Biochemist: The target is a bacterial Phage-Barnase-EndoU-ColicinE5/D-RelE like nuclease 2 domain-containing protein.

Target sequence: MITLFPCPYLQREVILTLEREQHITERHPDLLPQYKQYLAETLLKPLLMRRSRRANNALLFSRWFDEIRRGHYVVISVITDTVPNIHPWIITAHLSRRMSKGDIIWQRL

Starting nanobody: AVQLQASGGGFVQPGGSLRLSCAASGFTFSKKIMGWFRQAPGKEREFVSAIGRSSGSAFYADSVKGRFTISRDNSKNTVYLQMNSLRAEDTATYYCAAEKNHNYFQQLDLDLLYWGQGTQVTVSS

In silico complex, binder last:
């Protein structure tokens, strides 16, 4: 069972599996389940995108939201494996007060 | 107002085929993830298939993979479900659905979807 998020940058939907959603909920109860719609907004219109220094096939999508706990970034790690017929998928997500590390690919001004 | 009109249901023997159509209005069709659900009498409504916005990425429940094909025609604001190799367990009312205002499609939170009226599919020998 899955959630599908549009991601115009990738020109594809990004998958969140039930298992990954439960994992994020357990590890980051300050993000899920209550802020799931902000995952969607972050993938739809990110402020910043970075390539992960830890995994070449992982992209970090970030967007700031003033209304989340007096202001946080939502940071989403997406696996973009090159294997045909594999949709991009969310491996994890978290809130951060500080910009995530990584090589900047794109930034909204 | 959002309207989704499903059609193409009917009676068919096991192994047969049907094609469902869902005509949509009241929203920007090309910007919405569209899907099909079904509900047999006495059972919960279950996910069948979904199709991505304009890219045509398709997703299927395990029970229908390889037999059903979802497609869309954005010029006609229509989503289709081609159902092949039909089985008795495919008997259900089939519902077309569209993502709502949350910009994602979720199989479990039915309040996040717009719904059409159903079309009956009956597979019986």
């Amino acid at each position: 069972m899955i959630t599908l998020f549009p991601c115009p940058y990738l020109q594809r939907e990004v998958i969140l599996t039930l298992e990954r959603e439960q994992h994020i909920t357990e590890r980051h109860p300050d993000l899920l389940p209550q802020y799931k719609q902000y995952l969607a907004e972050t993938l739809l219109k990110p402020l910043l995108m970075r390539r992960s220094r830890r995994a070449n096939n992982a992209l970090l999508f970030s967007r700031w939201f003033d209304e989340i706990r007096r202001g946080h970034y939502v940071v989403i790690s997406v696996i973009t494996d090159t294997v045909p017929n594999i949709h991009p998928w969310i491996i994890t997500a978290h809130l951060s007060r500080r910009m995530s590390k990584g090589d900047i690919i794109w930034q909204r001004l | 107002a959002v309207q989704l009109q499903a059609s193409g249901g009917g009676f068919v023997q096991p192994g047969g085929s049907l094609r469902l159509s869902c005509a949509a209005s009241g929203f920007t069709f090309s910007k919405k993830i569209m899907g099909w659900f079904r509900q047999a009498p006495g059972k919960e409504r279950e996910f069948v298939s979904a199709i991505g916005r304009s890219s045509g990425s398709a997703f299927y429940a395990d029970s229908v993979k390889g037999r059903f094909t979802i497609s869309r025609d954005n010029s006609k604001n229509t989503v289709y479900l081609q159902m092949n190799s039909l089985r008795a367990e495919d008997t259900a009312t089939y519902y077309c659905a569209a993502e709502k205002n949350h910009n994602y499609f979720q199989q479990l939170d039915l309040d996040l979807l717009y719904w059409g009226q159903g079309t009956q599919v009956t597979v019986s020998s």

Structural biologist: All structures and effects on binding here are computed predictions, not measurements.

Biochemist: Numbering each chain sequentially, what does the nanobody change L108N in CDR3 do?

Structural biologist: The starting design has no reliable pose, so L108 has no contacts to assign. The variant ranks higher and becomes the incumbent, the design that subsequent changes build on. N108 rests against the target's M1, and a smaller, polar side chain may suit that chain end.

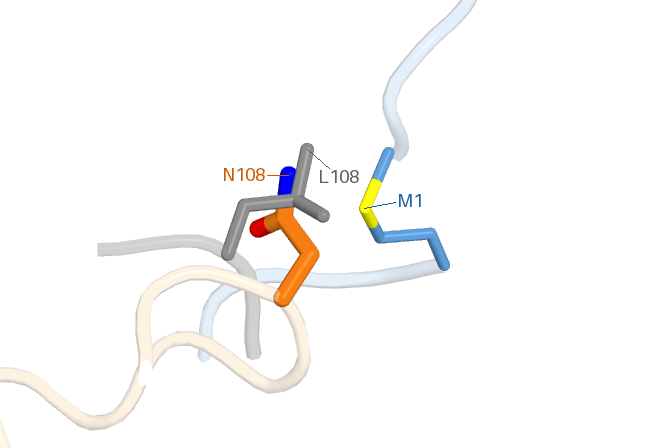
L108N beside the target's M1, with the old side chain gray, the new one orange and the target blue. The close-ups each come from a single predicted structure, whose polar contacts are dashed; the description keeps to bonds found in a majority of the models.

Biochemist: In CDR2, S57 hydrogen-bonds to the target's E13. What about S57E?

Structural biologist: It ranks about level, so the incumbent stays. E57 forms a salt bridge with the target's R12 and hydrogen-bonds to its H87 and E13 backbone. It also brings a negative charge close to E13, which may cancel those gains.

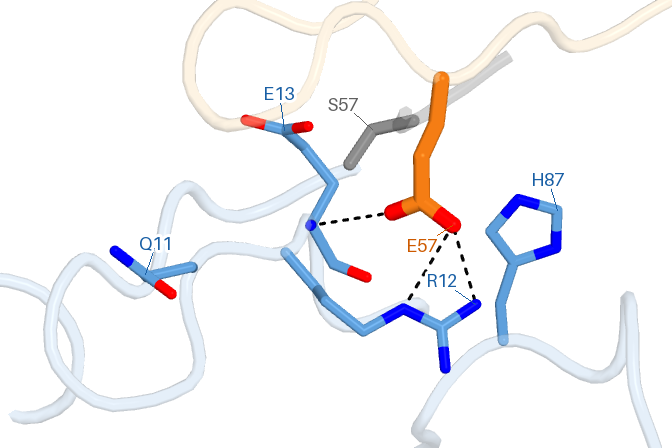
S57E with the target's Q11, R12, E13 and H87.

Biochemist: F59, also in CDR2, lies against the target's L4, E13, I15 and H87. How does F59S fare?

Structural biologist: It is predicted to diminish binding sharply, leaving no dependable pose. Serine probably cannot cover the partly hydrophobic patch under the ring.

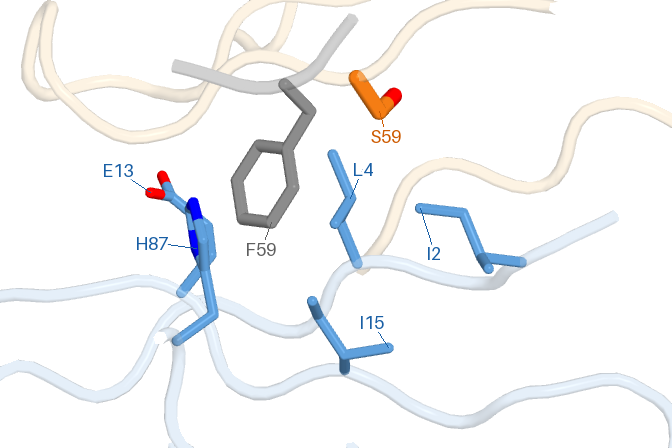
F59S with the target's I2, L4, E13, I15 and H87.

Biochemist: And Q106V in CDR3, where the glutamine hydrogen-bonds to the target's K36?

Structural biologist: The ranking hardly moves, and Q106 stays. Valine only grazes the target's I2, T3 and K36. Elsewhere, the binder's F59 gains contact with target I2 and its Y104 with target Q37, while its Q107 loses a backbone hydrogen bond to I2. The gains and losses may balance.

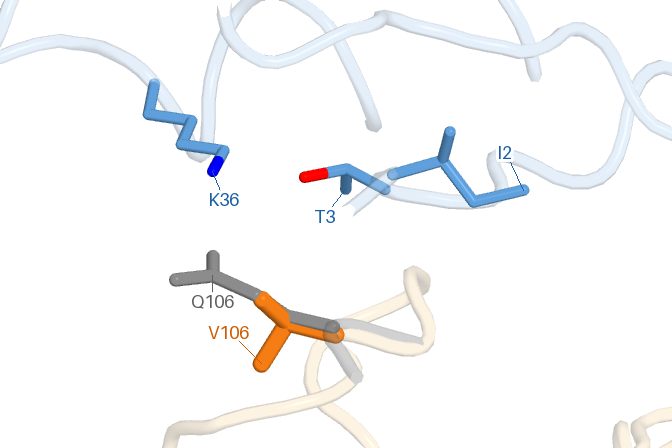
Q106V near the target's I2, T3 and K36.

Biochemist: A50 in CDR2 just brushes the target's L4. What happens with A50L?

Structural biologist: That variant is far less likely to bind, by the model, and cannot be placed with confidence. There may be too little room for leucine.

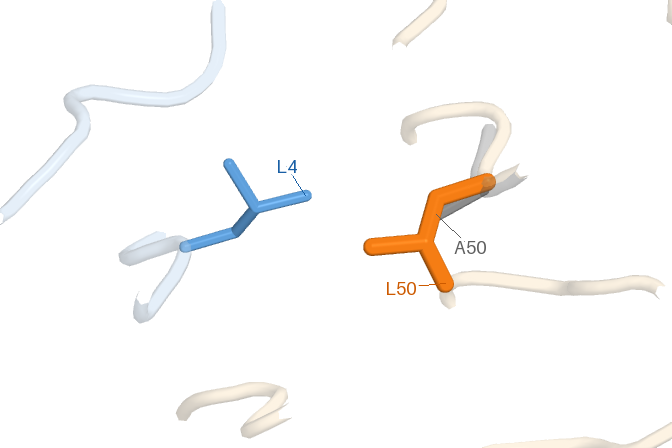
A50L beside the target's L4.

Biochemist: F105 in CDR3 leans on the target's L4, and their backbones share a hydrogen bond. What does F105H do?

Structural biologist: It ranks far lower, with no trustworthy pose. Histidine keeps a ring, but a smaller, more polar one that is probably a poor partner for leucine.

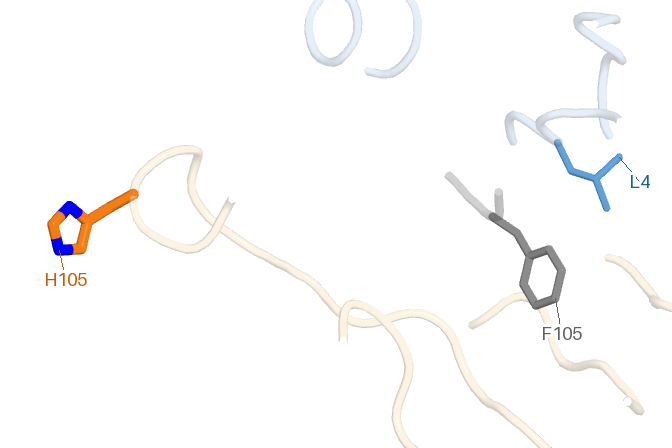
F105H, laid onto the earlier design's pose, beside the target's L4.

Biochemist: And F105T, at that same contact with the target's L4?

Structural biologist: This too is predicted to diminish binding greatly, and the pose is uncertain. Threonine could in principle make the same backbone bond, so both results suggest that the large hydrophobic side chain matters.

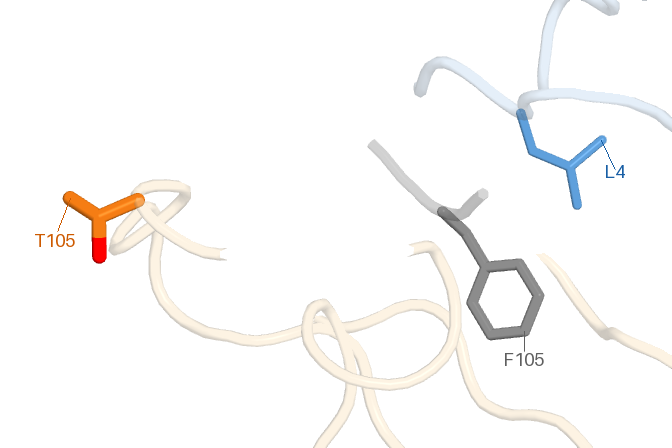
F105T, laid onto the earlier design's pose, with the target's L4.

Biochemist: Returning to the binder's A50 and its light contact with target L4, what about A50T?

Structural biologist: It ranks far below the incumbent, and no convincing complex emerges. Polar threonine and nonpolar leucine are both larger than alanine, which points to a size limit.

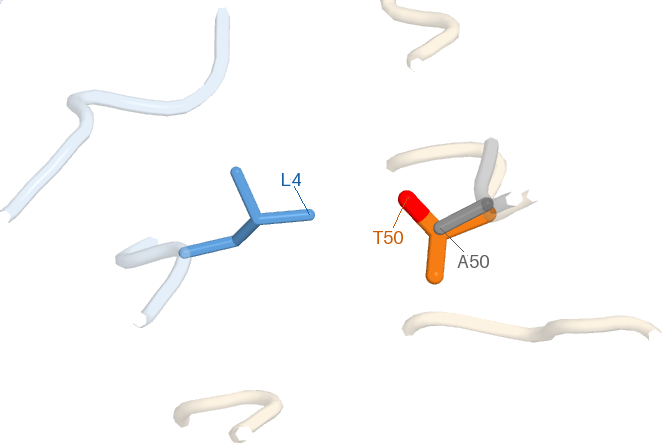
A50T next to the target's L4.

Biochemist: Y104 in CDR3 sits against the target's T3, F5, K36 and A40. How does Y104L do?

Structural biologist: By the model, it is much less likely to bind, and its placement is unreliable. Leucine is hydrophobic, but probably lacks the reach and flat face to span the target's strand and helix.

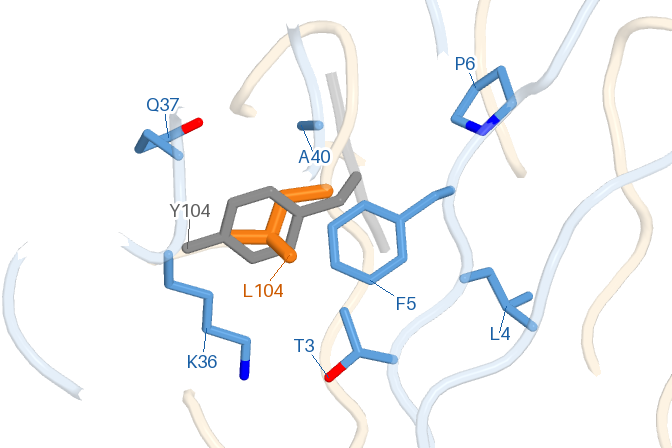
Y104L among target residues including T3, F5, K36 and A40.

Biochemist: What about Q106D, replacing the glutamine that hydrogen-bonds to the target's K36?

Structural biologist: It is predicted to boost binding and is carried forward. D106 forms a salt bridge with K36, and both touches and hydrogen-bonds to the target's T3. Pairing with lysine's positive charge plausibly offers something that neutral glutamine and valine cannot.

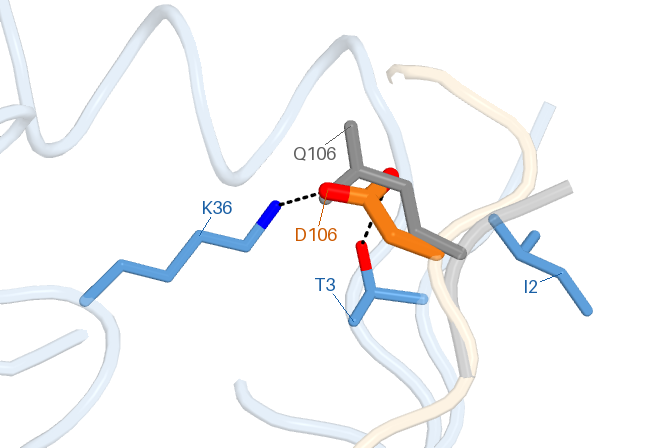
Q106D with the target's I2, T3 and K36.

Biochemist: Q107 in CDR3 contacts the target's M1 and I2, and hydrogen-bonds to the I2 backbone through both its backbone and its side chain. What does Q107Y do?

Structural biologist: The variant ranks far lower and has no settled pose. A bulky ring may crowd the close approach of the two backbones.

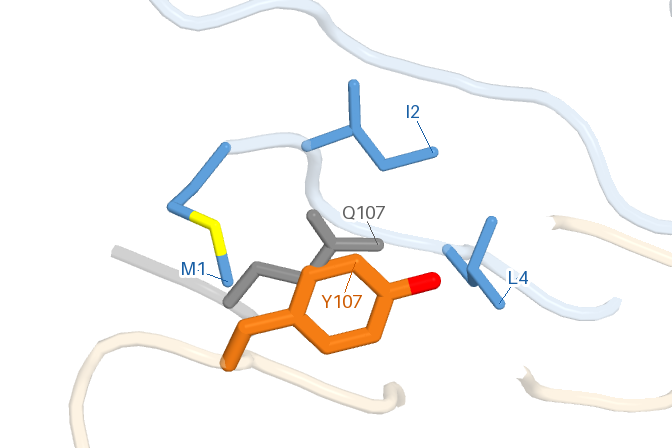
Q107Y near the target's M1, I2 and L4.

Biochemist: And Q107S, starting from those same contacts with the target's M1 and I2?

Structural biologist: It ranks higher and becomes the incumbent. Serine gives up the packing but makes both kinds of hydrogen bond to I2. A short polar side chain seems to supply what matters without crowding.

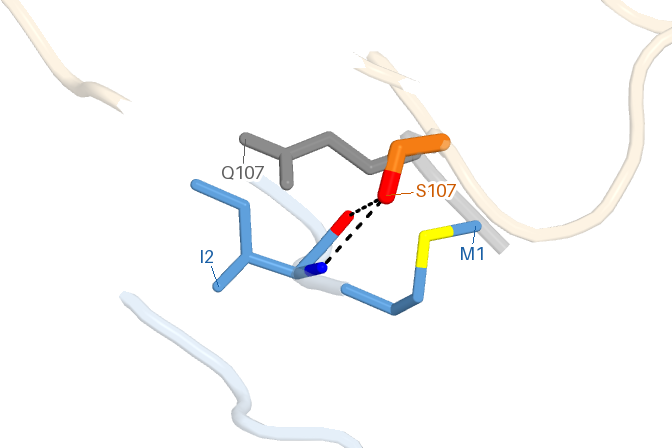
Q107S beside the target's M1 and I2.

Biochemist: G52 in CDR2 makes glancing contact with the target's E13. How does G52D fare?

Structural biologist: It is predicted to diminish binding severely, with no credible pose. Aspartate adds bulk where there was no side chain, and its charge may also repel E13.

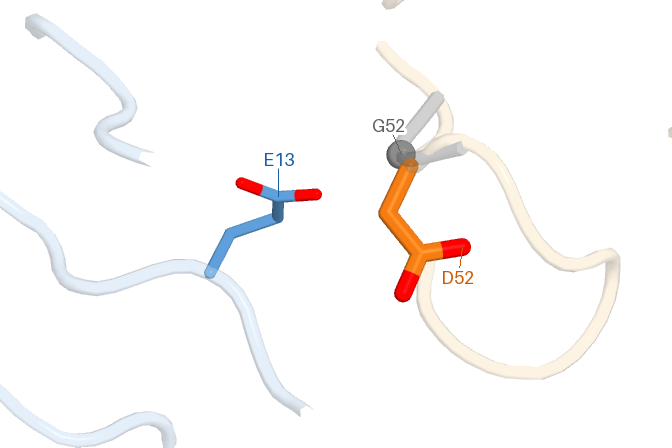
G52D beside the target's E13.

Biochemist: K100 in CDR3 has no consistent contact with the target. What about K100P?

Structural biologist: It ranks lower. Proline makes no lasting contact either, so contacts do not explain the result. Its rigid ring might restrict the loop unfavorably.

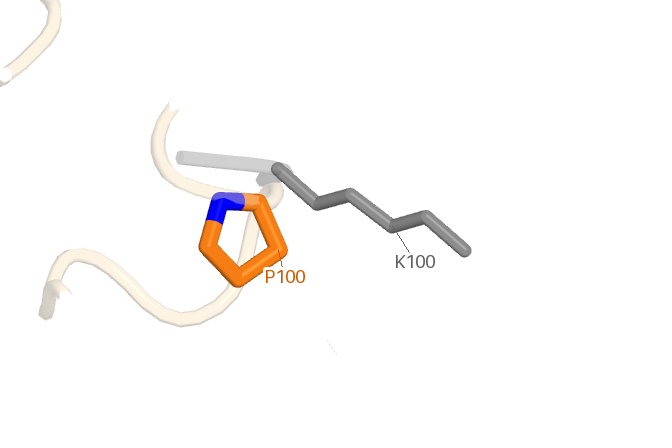
K100P, with no target residue close enough to draw.

Biochemist: What does G52F do to the glycine that skims the target's E13?

Structural biologist: The nanobody becomes far less likely to bind, by the model, and has no clear placement. Since a neutral ring and an acid both fare badly, the likelier shared cause is limited space or a backbone shape that needs glycine.

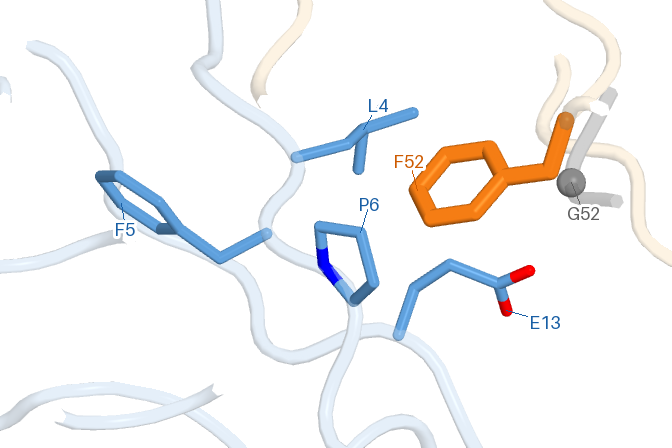
G52F with the target's L4, F5, P6 and E13.

Biochemist: The incumbent's Y104 now touches the target's Q37 as well as T3, F5, K36 and A40. What happens with Y104D?

Structural biologist: It ranks much lower, without a reliable pose. Despite the nearby lysine, a short charged group probably cannot replace the ring's broad contact.

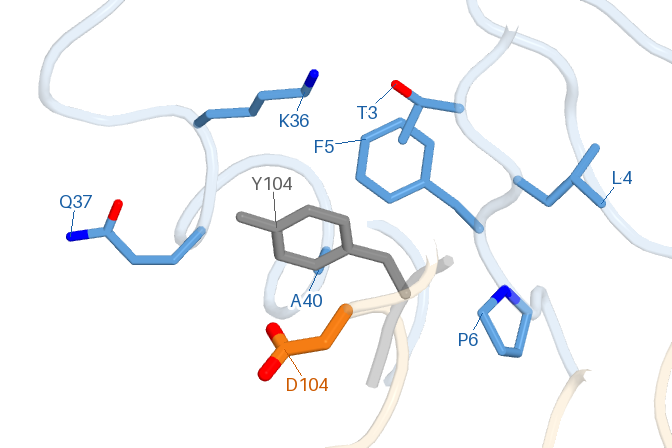
Y104D, laid onto the earlier design's pose, near target residues including T3, F5, K36, Q37 and A40.

Biochemist: The binder's D106 has its salt bridge to the target's K36. What about D106H?

Structural biologist: That change is predicted to diminish binding substantially. Histidine lies against the target's M1 and T3 and hydrogen-bonds to K36, but the salt bridge is gone. This supports the idea that negative charge counts here, though histidine's bulk may also cost something.

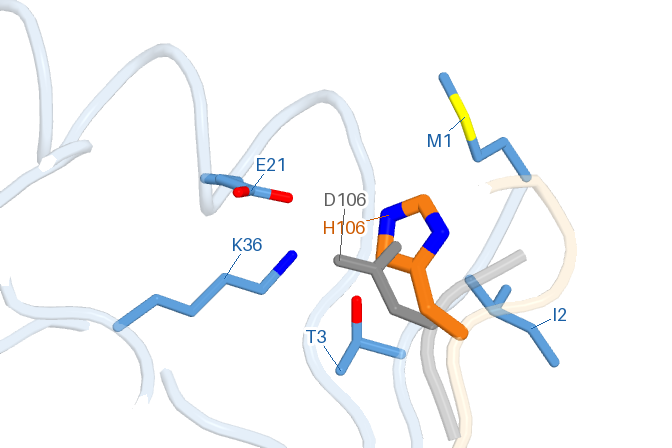
D106H with the target's M1, I2, T3, E21 and K36.

Biochemist: And Y104S, at the tyrosine spanning the target's T3, F5, K36, Q37 and A40?

Structural biologist: It ranks lower than the incumbent. Serine keeps only the F5 contact, while the binder's D106 gains packing and a hydrogen bond with target T3. Lost ring contact is the likely cost, though it is unclear why serine is tolerated better than leucine or aspartate.

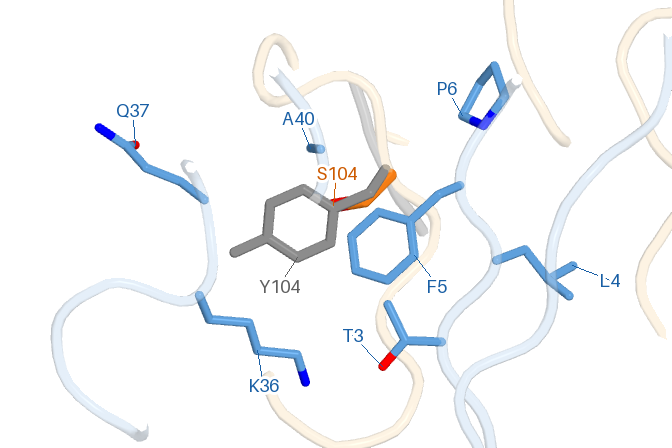
Y104S among target residues including T3, F5, K36, Q37 and A40.

Biochemist: How does K100G fare, at the CDR3 lysine with no regular partner on the target?

Structural biologist: It is more likely to bind, by the model, and is kept. Glycine has no stable target contact itself, but the binder's H102 now meets the target's Q37. Glycine may let the loop settle in a way that lysine and proline do not.

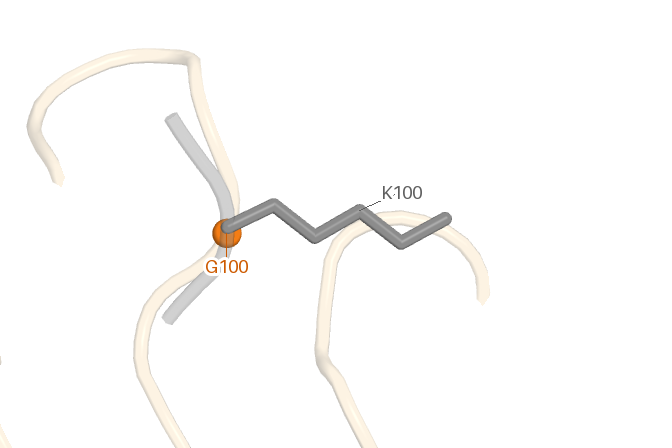
K100G, with no target residue near enough to show.

Biochemist: Which design ranks highest overall?

Structural biologist: The one carrying K100G, Q106D, Q107S and L108N, all in CDR3. It ranks far higher than the start and has a confidently predicted interface.

Its sequence: AVQLQASGGGFVQPGGSLRLSCAASGFTFSKKIMGWFRQAPGKEREFVSAIGRSSGSAFYADSVKGRFTISRDNSKNTVYLQMNSLRAEDTATYYCAAEGNHNYFDSNDLDLLYWGQGTQVTVSS

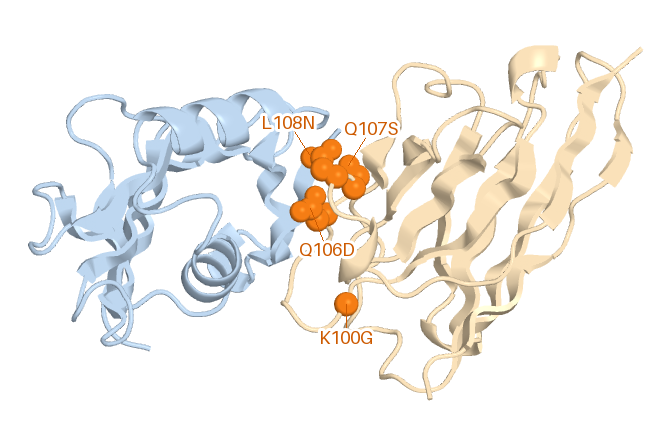
The whole final complex, with the target pale blue, the binder pale orange and the side chains that differ from the start as orange spheres.

Biochemist: So what does this target want from a binder?

Structural biologist: The predictions favor a CDR3 that runs along the target's N-terminal strand, with backbone hydrogen bonds from binder F105 to target L4 and from binder S107 to target I2. Aromatic side chains appear to carry the packing: F59 covers the target's I2, L4, I15 and H87, F105 leans on its L4, and Y104 bridges its T3 and F5 to the helix bearing K36, Q37 and A40.

Around that core, they favor an acid at binder position 106 facing target K36, a small polar residue at 107, asparagine over leucine at 108, and glycine at 100. They argue against replacing those aromatics, enlarging the binder's A50 or G52, or putting proline at 100, histidine at 106 or a bulky ring at 107.